# KfrB domain-containing protein and a nanobody, one mutation at a time

The target is the KfrB domain-containing protein from Burkholderiales, and the binder is a nanobody.

Target sequence: MDRWTENEFQRVARTTRISTRTLDACKDVLVDGMSNMAAAAKHKMFAPQISRAVTTLREKQAEQMKFASIRKESDEMMQYIASEVARHLFGQEFETTLAQPGCSYEGPVVVQSKGYLVQKVGRGGVLHNVAAFDNLPQLQQTLRIDYDAKGNLTGIAQVNPQEKSAKDLGR

Starting nanobody sequence: QVQLVESGGGLVQAGGSLRLSCAASGFTSSFYFMAWYRQAPGKEREWVAAILVDNDLTKYADSVKGRFTISRDNAKNTVYLQMNSLKPEDTAVYYCYVLNRRSYWGQGTQVTVSA

Predicted complex (target, then binder):
């Protein structure tokens, strides 16, 4: 990546102890593509000082990207695990999908794994990220789970099958 | 009572090897999925390696691929993690994880890799 975005620069810079003056020079280099020597002249600094600071920022960016990659890999594996267990339980053609913003889901919790739970909804399953819950649902509970348009959990209610029609939409 | 007991952790120099074991007891049904996770100080618990019981399909995190091998012994309800070419960044508490419909965790075993 030849140049950084402004947002990327600020995200990395706030994790360092580099002075504001030095950061301004580093931004000219990393975001705007200025040479180390030109930035040094502009900011009345020595070029090696800017070069060291840019190196620190690049190392920090690489560390953040590595951590993000590890987190993404772990999350993908957690989804895979939950899906595979659901297929083991309900057959190889049992499909799971991630819970979507603005949607509501109703059905029993059938898998409770690391990172995800699976709710059986009709003939398929819905993966819910456990981080969305203050308290994890129990297996075999039949629940209504609601998400707002931003993807935040807005409702969770236990549904009694004998009382389902009275509670869902009435009032 | 369901129990998972890890063993085989310890102190080892960089480049060395360790073999972790996790013995499962008190279970009335088979597991569908067995795995190892690890947690370094100040970090979140992260996945390391997994094995699906039905077909022995193994999967590894990129950071350990080629160095670690997960395996299991059906007769003993035991999962293993062979760790070779260990690095200081492998230092963590290693947790056994098994899943049928519900997650079960071991208490963890410390692995420390000195430079």
């Amino acid at each position: 990546m030849d140049r950084w975005t402004e947002n990327e620069f600020q995200r990395v810079a706030r994790t360092t102890r580099i002075s504001t003056r030095t950061l301004d020079a580093c931004k000219d280099v990393l975001v705007d593509g200025m040479s180390n020597m030109a930035a040094a002249a502009k900011h009345k600094m020595f070029a090696p000082q800017i070069s060291r600071a840019v190196t620190t920022l690049r190392e920090k960016q690489a560390e953040q990207m590595k951590f993000a990659s590890i987190r993404k890999e772990s999350d993908e594996m957690m989804q895979y695990i939950a899906s595979e267990v659901a297929r083991h339980l309900f057959g190889q053609e049992f499909e799971t999908t991630l819970a979507q913003p603005g949607c509501s889901y109703e059905g029993p919790v059938v898998v409770q794994s690391k990172g995800y739970l699976v709710q059986k909804v009709g003939r398929g399953g819905v993966l819910h990220n456990v981080a969305a819950f203050d308290n994890l649902p129990q297996l075999q509970q039949t629940l209504r789970i609601d998400y707002d348009a931003k993807g935040n959990l807005t409702g969770i209610a236990q549904v009694n099958p004998q009382e389902k029609s009275a509670k869902d939409l009435g009032r | 009572q369901v129990q998972l007991v890890e063993s085989g952790g310890g102190l080892v120099q960089a480049g060395g090897s360790l073999r972790l074991s996790c013995a499962a007891s008190g279970f009335t049904s088979s597991f569908y999925f067995m795995a190892w996770y690890r947690q370094a100080p100040g970090k979140e618990r992260e996945w390391v390696a997994a094995i699906l019981v039905d077909n022995d399909l193994t999967k590894y995190a990129d950071s350990v691929k080629g160095r670690f091998t997960i395996s299991r012994d059906n007769a003993k309800n035991t999962v293993y993690l062979q760790m070779n070419s260990l690095k200081p960044e492998d230092t963590a508490v290693y947790y056994c994880y098994v899943l049928n419909r519900r997650s079960y965790w071991g208490q963890g075993t410390q692995v420390t890799v000195s430079a």

The structures and the effects described here all come from a structure prediction model, and nothing has been confirmed by experiment. Residues are numbered sequentially along each chain as shown, not by an antibody scheme.

## Trial 1: p.Ser103Asp

The p.Ser103Asp variant of the binder was predicted to gain affinity over the starting design. Residue 103 sits in CDR3, the binder's third loop. The serine paired backbone to backbone with the target's Gln112, and its side chain hydrogen-bonded to the backbones of Gln112 and Lys114. The aspartate kept the pairing and the bond to Lys114's backbone, gave up the one to Gln112's, and settled against Ser113. Elsewhere, the binder's Glu46 came to rest on Ile70 and its Arg101 on Leu139. A negative charge probably suits the neighborhood of the positive Lys114. Asp103 joined the baseline.

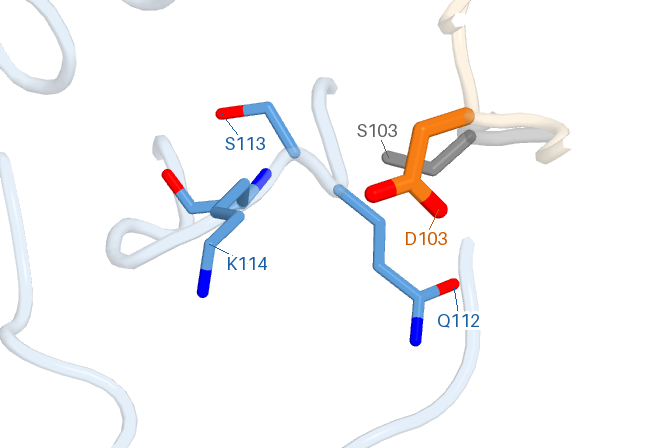
Close-up of p.Ser103Asp beside the target's Gln112, Ser113 and Lys114, with the old side chain in gray, the new one in orange and the target's residues in blue. Dashes in these pictures mark polar contacts in a single prediction; the discussion ignores those that don't recur across predictions.

## Trial 2: p.Tyr32Gln/p.Phe33Leu/p.Asn100Phe/p.Arg101Leu

Evaluated p.Tyr32Gln/p.Phe33Leu/p.Asn100Phe/p.Arg101Leu. This binder was predicted to bind more weakly than the baseline. In CDR1, Tyr32 had lain across the target's Val85, His88 and Leu89, while Gln32 held on to none of them. Leu33 kept Phe33's contact with Ile81 but not the one with Met77. In CDR3, Phe100 found no steady partner, where Asn100 had only grazed Val85. Leu101 kept the contact with Leu89 and the backbone pairing with Gln112, but lost Leu139. A polar glutamine is probably a poor match for the greasy patch under position 32, though the four mutations can't be separated here. The baseline stayed as it was.

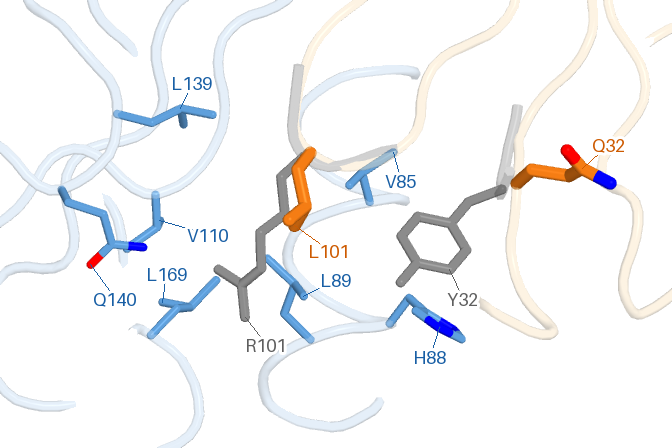
Close-up of p.Tyr32Gln and p.Arg101Leu, with target residues including Val85, His88, Leu89 and Leu139.

## Trial 3: p.Asp54Glu/p.Asp103Gly

What p.Asp54Glu/p.Asp103Gly did, basically, was reduce predicted binding by a large margin. Asp54, in CDR2, had hydrogen-bonded to the target's His88. Asp103 had the contacts with Gln112, Ser113 and Lys114 described in the first trial. The model found no reliable placement for the variant, so its new contacts can't be read. Glycine has no side chain to offer Lys114's backbone a hydrogen bond, which may be part of the problem, but the share owed to Glu54 is unknown. The baseline kept both aspartates.

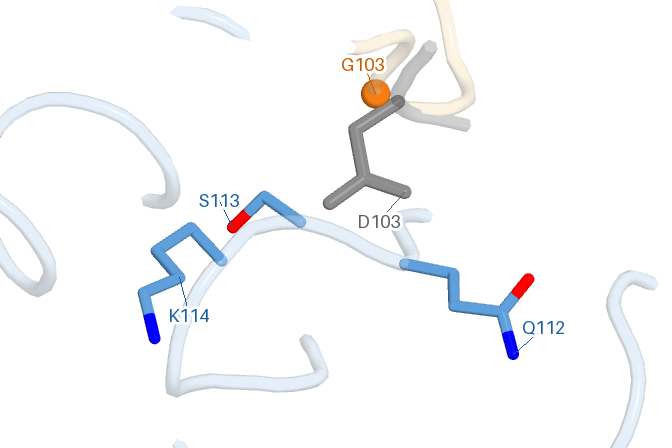
Close-up of p.Asp103Gly, with the target's Gln112, Ser113 and Lys114.

## Trial 4: p.Ala50Asp/p.Lys59Tyr

Note: p.Ala50Asp/p.Lys59Tyr was expected to weaken the complex with the target. Both positions belong to CDR2. Ala50 had only brushed Met77, and Asp50 touched nothing steadily. Lys59 had lain along Met77 and Tyr80, whereas Tyr59 moved over to Phe67 and Ala68. The whole binder shifted with it. Glu46 came away from Ile70, Trp47 from Met77, and Asp62's backbone lost its hydrogen bond to Glu73. The new aromatic contacts probably didn't repay those framework losses, although the data don't say which mutation caused the shift. Neither was carried forward.

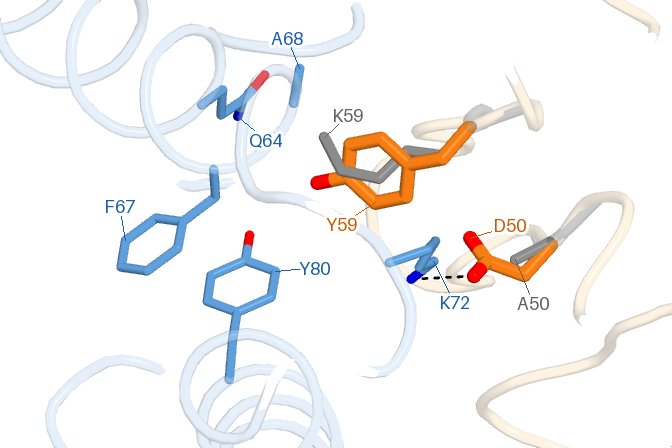
Close-up of p.Ala50Asp and p.Lys59Tyr, with the old binder laid onto the new pose and target residues including Phe67, Ala68 and Tyr80.

## Trial 5: p.Asn100Arg

So here's the deal with the p.Asn100Arg variant: it was predicted to bind the target better. Position 100 is in CDR3, at the edge of the interface. Asn100 made only marginal contact with the target's Val85, and so did Arg100. The listed contacts therefore don't explain the gain, and it would be guesswork to assign it to a particular interaction. Arg100 joined Asp103 in the baseline.

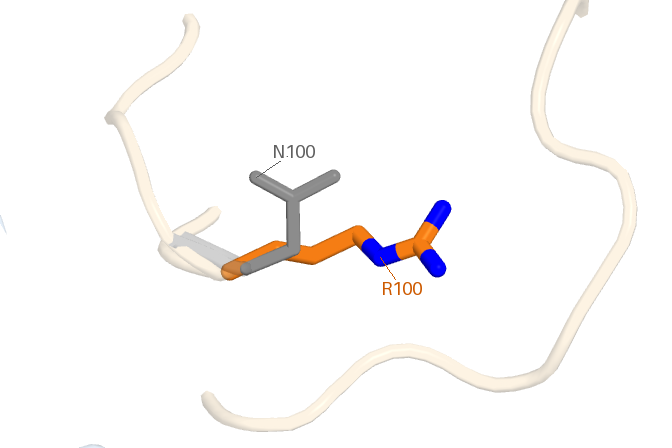
Close-up of p.Asn100Arg, with no target residue close enough to be drawn.

## Trial 6: p.Phe33Tyr/p.Lys59Gly/p.Tyr97Gly/p.Asp103Gln

The p.Phe33Tyr/p.Lys59Gly/p.Tyr97Gly/p.Asp103Gln variant of the binder was predicted to lose much of its affinity. Phe33 had covered Met77 and Ile81, and Lys59 had covered Met77 and Tyr80. Tyr97, in CDR3, had rested on Lys114 and hydrogen-bonded to its backbone, next to Asp103's own contacts. The model couldn't place the variant with confidence. Two of the mutations cut contacting side chains back to glycine, which leaves nothing to fill the space, and that probably hurt. How the damage divides among the four is unknown, and the baseline was unchanged.

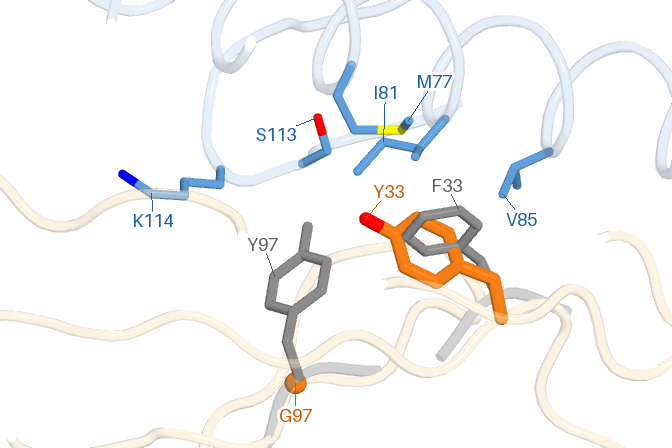
Close-up of p.Phe33Tyr and p.Tyr97Gly, with the variant laid onto the earlier design's pose and target residues including Met77, Ile81 and Lys114.

## Trial 7: p.Tyr32Ile/p.Phe33Leu

Evaluated p.Tyr32Ile/p.Phe33Leu. This binder was predicted to bind more strongly than the baseline. Ile32 covered the same three target residues as Tyr32 had: Val85, His88 and Leu89. Leu33 stayed on Ile81 and let go of Met77. Away from the mutations, the binder's Lys43 came to rest on Phe67. A purely greasy side chain at position 32 probably suits Val85 and Leu89 better than one carrying a polar hydroxyl, but the pair was tested together. Ile32 and Leu33 both entered the baseline.

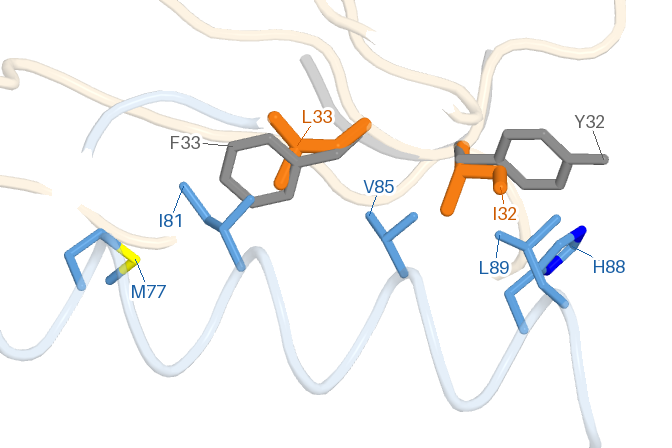
Close-up of p.Tyr32Ile and p.Phe33Leu, with the target's Met77, Ile81, Val85, His88 and Leu89.

## Trial 8: p.Leu52Lys

What p.Leu52Lys did, basically, was leave predicted binding about as it was. Leu52, in CDR2, had been in marginal contact with the target's Tyr80 and Glu84. Lys52 formed a salt bridge with Glu84 instead. The opposite charges match well, but a surface salt bridge often brings little net gain, because both partners must give up water to form it. That may be why the trade came out even. The baseline kept Leu52.

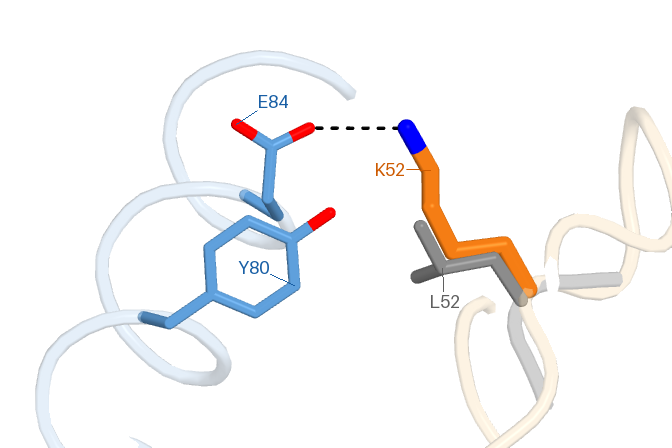
Close-up of p.Leu52Lys, with the target's Tyr80 and Glu84.

## Trial 9: p.Leu33Ile/p.Tyr97His/p.Arg102Glu/p.Asp103Arg

Note: p.Leu33Ile/p.Tyr97His/p.Arg102Glu/p.Asp103Arg was expected to weaken the complex with the target severely. The baseline had Leu33 on Ile81, Tyr97 on Lys114, Arg102 on Leu139, and Asp103 bonded to Lys114's backbone. No trustworthy pose emerged for the variant, so nothing can be said about the replacements' contacts. One likely factor is Arg103, which would bring a positive charge toward the positive Lys114. The other three mutations may have contributed as well. All four were dropped.

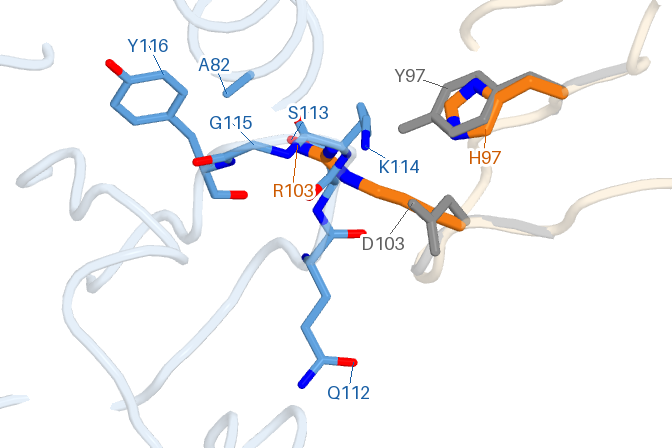
Close-up of p.Tyr97His and p.Asp103Arg, with the variant laid onto the earlier design's pose and target residues including Gln112, Ser113 and Lys114.

## Trial 10: p.Ile32His/p.Leu33Trp/p.Leu99Val/p.Arg102His

So here's the deal with the p.Ile32His/p.Leu33Trp/p.Leu99Val/p.Arg102His variant: it was predicted to bind the target worse. His32 gained a hydrogen bond to the target's His88 and stayed on Val85, but lost Leu89. Trp33 still lay on Ile81, and Val99, in CDR3, still touched Val85 and Ser113. His102 only skimmed Gln112 and Leu139, where Arg102 had rested firmly on Leu139. Asp62 also came off Glu73, and Arg101 lost its side-chain hydrogen bond to Val110's backbone. The single new hydrogen bond probably couldn't offset these losses, though no one mutation can be blamed. The baseline stood.

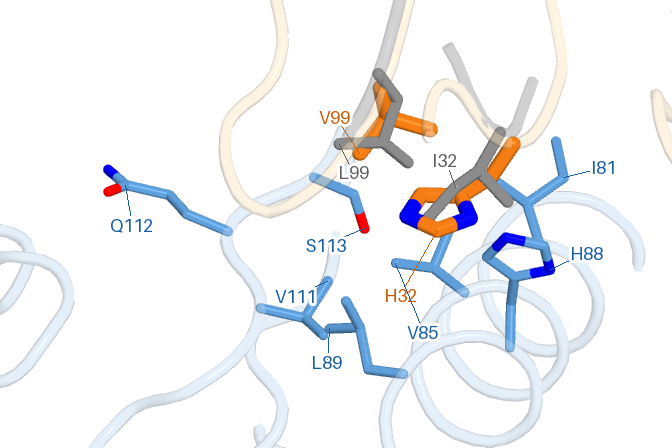
Close-up of p.Ile32His and p.Leu99Val, with target residues including Val85, His88, Leu89 and Ser113.

## Trial 11: p.Ile32Tyr

The p.Ile32Tyr variant of the binder was predicted to lose affinity. This put the original tyrosine back on its own, with Leu33 kept. Tyr32 touched the same residues as Ile32, namely Val85, His88 and Leu89, so the list of partners doesn't account for the drop. The likeliest reason is polarity, since tyrosine brings a hydroxyl to a largely greasy patch. Ile32 remained in the baseline.

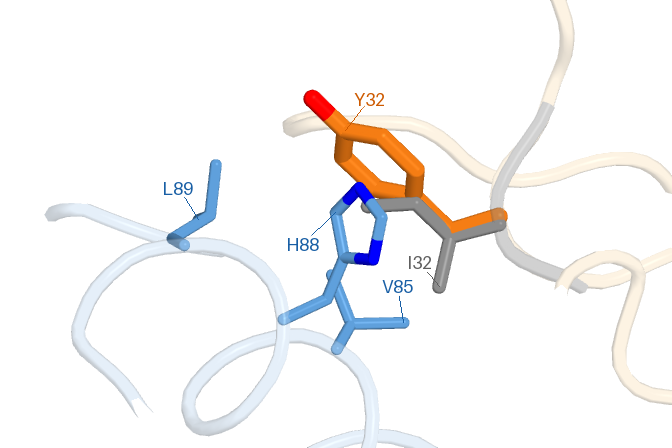
Close-up of p.Ile32Tyr, with the target's Val85, His88 and Leu89.

## Trial 12: p.Ile32Leu/p.Arg100Phe/p.Arg101Tyr/p.Arg102Leu

Evaluated p.Ile32Leu/p.Arg100Phe/p.Arg101Tyr/p.Arg102Leu. This binder was predicted to bind far more weakly than the baseline. Leu32 kept all of Ile32's partners. Phe100 rested on Leu89, a firmer contact than Arg100 had made. Tyr101 stayed on Leu89 and Leu139 and kept the backbone pairing with Gln112, but not the hydrogen bond to Val110's backbone. Leu102 swapped Leu139 for Gln112. Most contacts survived, so they don't explain so large a drop. Losing three positive charges from CDR3 at once may have mattered. None of the four was kept.

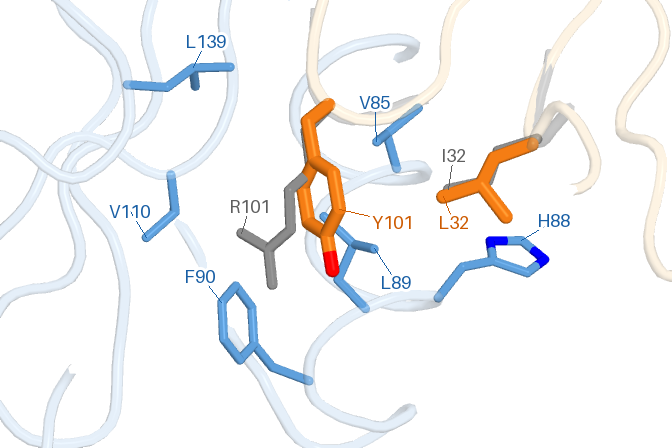
Close-up of p.Ile32Leu and p.Arg101Tyr, with target residues including Val85, His88, Leu89 and Leu139.

## Trial 13: p.Leu99Phe/p.Arg101Leu

What p.Leu99Phe/p.Arg101Leu did, basically, was reduce predicted binding sharply. Leu99 had been tucked against the target's Val85 and Ser113. Arg101 had lain on Leu89 and Leu139, bonded to Val110's backbone and paired with Gln112. The model had no confidence in where the variant sat. Phenylalanine is bulkier than leucine and may not fit at position 99, but this trial alone can't separate the two mutations. The baseline was unchanged.

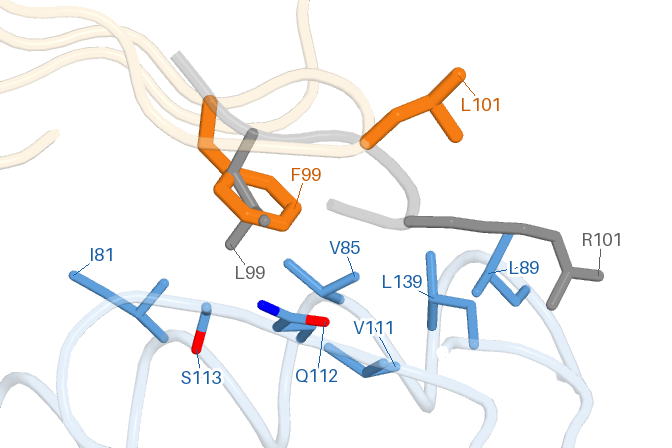
Close-up of p.Leu99Phe and p.Arg101Leu, with target residues including Val85, Leu89, Ser113 and Leu139.

## Trial 14: p.Tyr97Val

Note: p.Tyr97Val was expected to weaken the complex with the target severely. Tyr97 had rested on Lys114 and hydrogen-bonded to its backbone. Val97 made no lasting contact with the target, and the binder's Arg45 ended up near Lys114, positive charge facing positive charge. Valine is smaller and has no polar group for a hydrogen bond, which probably accounts for much of the loss. With only one mutation, the effect belongs to position 97. Tyr97 stayed.

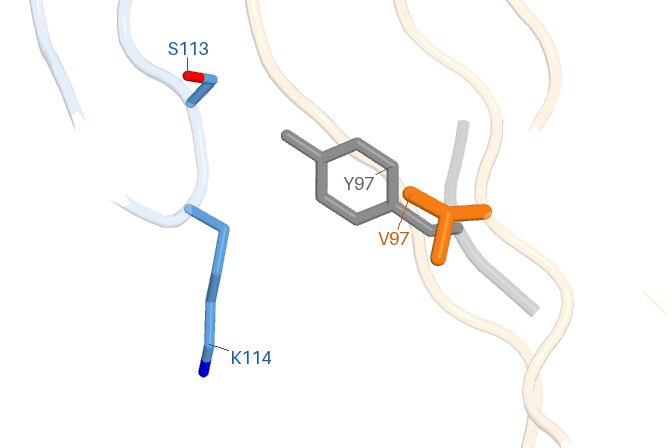
Close-up of p.Tyr97Val, with the target's Ser113 and Lys114.

## Trial 15: p.Arg101Leu

So here's the deal with the p.Arg101Leu variant: it was predicted to bind the target about the same. Leu101 kept the contacts with Leu89 and Leu139 and the backbone pairing with Gln112. Only the side-chain hydrogen bond to Val110's backbone went, and it seems to have been worth little overall. This also sheds light on trial 13: since Leu101 was tolerated alone, the collapse there probably depended on Phe99. The baseline kept Arg101.

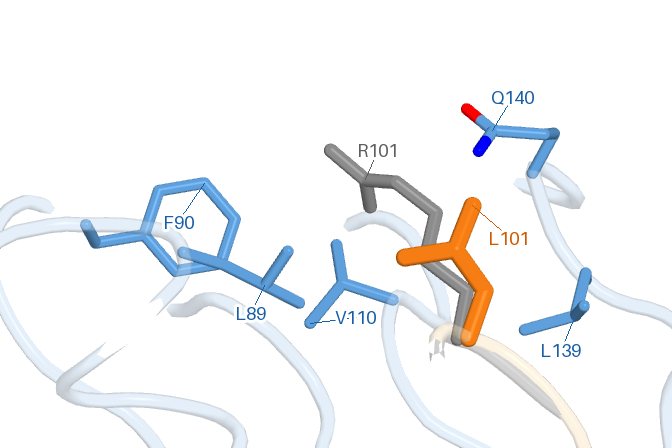
Close-up of p.Arg101Leu, with target residues including Leu89, Val110 and Leu139.

## Trial 16: p.Ile32His

The p.Ile32His variant of the binder was predicted to lose a great deal of affinity. As in trial 10, His32 hydrogen-bonded to the target's His88 and kept Val85 but gave up Leu89. A polar ring is probably a poor substitute for a greasy side chain here, even with a hydrogen bond in return. The contacts don't explain why the drop was larger than when His32 came with three other mutations. Ile32 stayed.

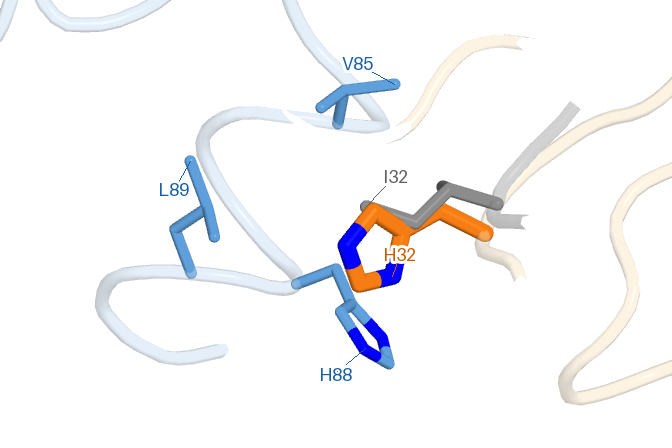
Close-up of p.Ile32His, with the target's Val85, His88 and Leu89.

## Trial 17: p.Leu57Ser

Evaluated p.Leu57Ser. This binder was predicted to bind about as strongly as the baseline. Leu57, in CDR2, had barely reached the target's Tyr80, and Ser57 didn't reach it steadily at all. With so little contact to lose, a small effect is unsurprising. The baseline kept Leu57.

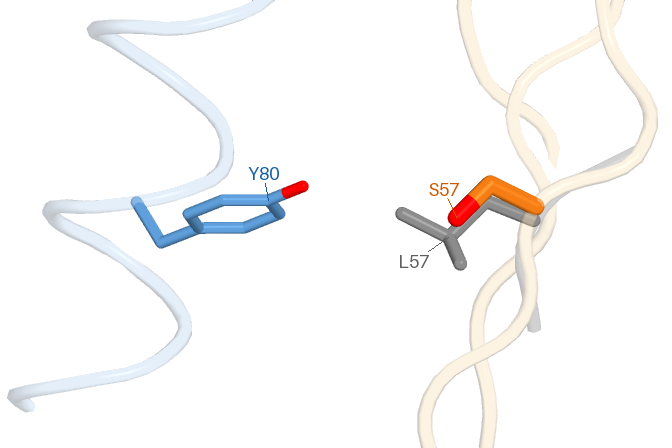
Close-up of p.Leu57Ser, with the target's Tyr80.

## Trial 18: p.Ile32Val/p.Leu52Lys/p.Asp56Gly/p.Leu57Glu

What p.Ile32Val/p.Leu52Lys/p.Asp56Gly/p.Leu57Glu did, basically, was boost predicted binding. Val32 covered Glu84, Val85 and His88, giving up Leu89. Lys52 again formed its salt bridge with Glu84. Neither Gly56 nor Glu57 touched the target steadily. Around them, Leu33 gained Tyr80 and Glu84, and Tyr37 moved from Lys114 to Met78. Asp62 came off Glu73, and Tyr97 lost its hydrogen bond to Lys114's backbone. The wider reach of Leu33 may have helped, but the gain can't be assigned to any one mutation, and Lys52 alone had made little difference. All four were carried forward.

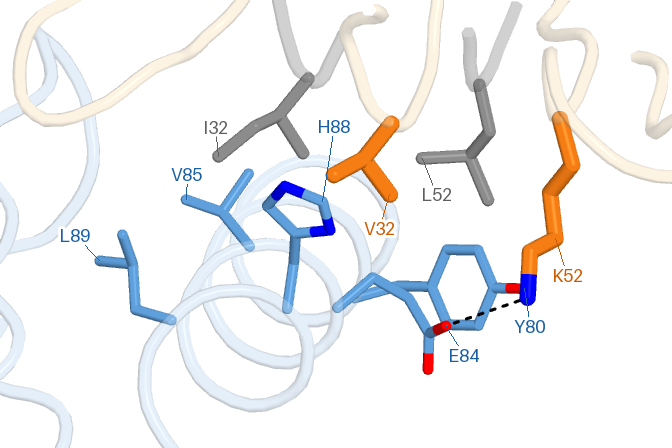
Close-up of p.Ile32Val and p.Leu52Lys, with the target's Tyr80, Glu84, Val85, His88 and Leu89.

## The final design

The variant from trial 18 was the best overall, and it was predicted to bind far better than the starting design. It differs from the start by p.Tyr32Val/p.Phe33Leu/p.Leu52Lys/p.Asp56Gly/p.Leu57Glu/p.Asn100Arg/p.Ser103Asp.

Final nanobody sequence: QVQLVESGGGLVQAGGSLRLSCAASGFTSSFVLMAWYRQAPGKEREWVAAIKVDNGETKYADSVKGRFTISRDNAKNTVYLQMNSLKPEDTAVYYCYVLRRRDYWGQGTQVTVSA

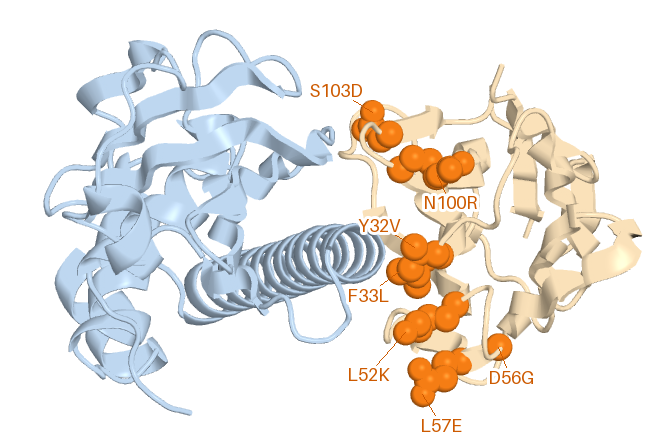
The whole final complex, with the target in pale blue, the binder in pale orange and the side chains that differ from the start as orange spheres.

## What this target wants from a binder

The predictions favor a compact, greasy side chain at position 32, facing Val85 and His88. Isoleucine beat both tyrosine and histidine in single swaps, and valine worked in a winning combination. Glutamine appeared only in a losing one. Leucine at 33 suits Ile81 and was part of a gain, though it was never tested alone.

In CDR3, Tyr97 looks essential: valine alone cost a great deal, and glycine and histidine appeared only in combinations that failed. Its hydrogen bond to Lys114's backbone seems less critical, because the final design lost it while Tyr97 rested on Met78 and Ile81. Leucine is the safer choice at 99, and phenylalanine is best avoided. Aspartate suits position 103, near Lys114. Glycine, glutamine and arginine there all came in losing groups, and arginine has charge against it as well. Arginine at 100 helped for reasons the contacts don't show, while position 101 tolerated leucine.

In CDR2, a lysine at 52 can pair with Glu84, but little gain should be expected from it alone. Lys59, against Met77 and Tyr80, is worth keeping, since both combinations that replaced it did worse. Position 57 has room for change. Overall, the predictions favor greasy contacts on the helix around Ile81 and Val85, a tyrosine and an aspartate near Lys114, and no added positive charge beside that lysine.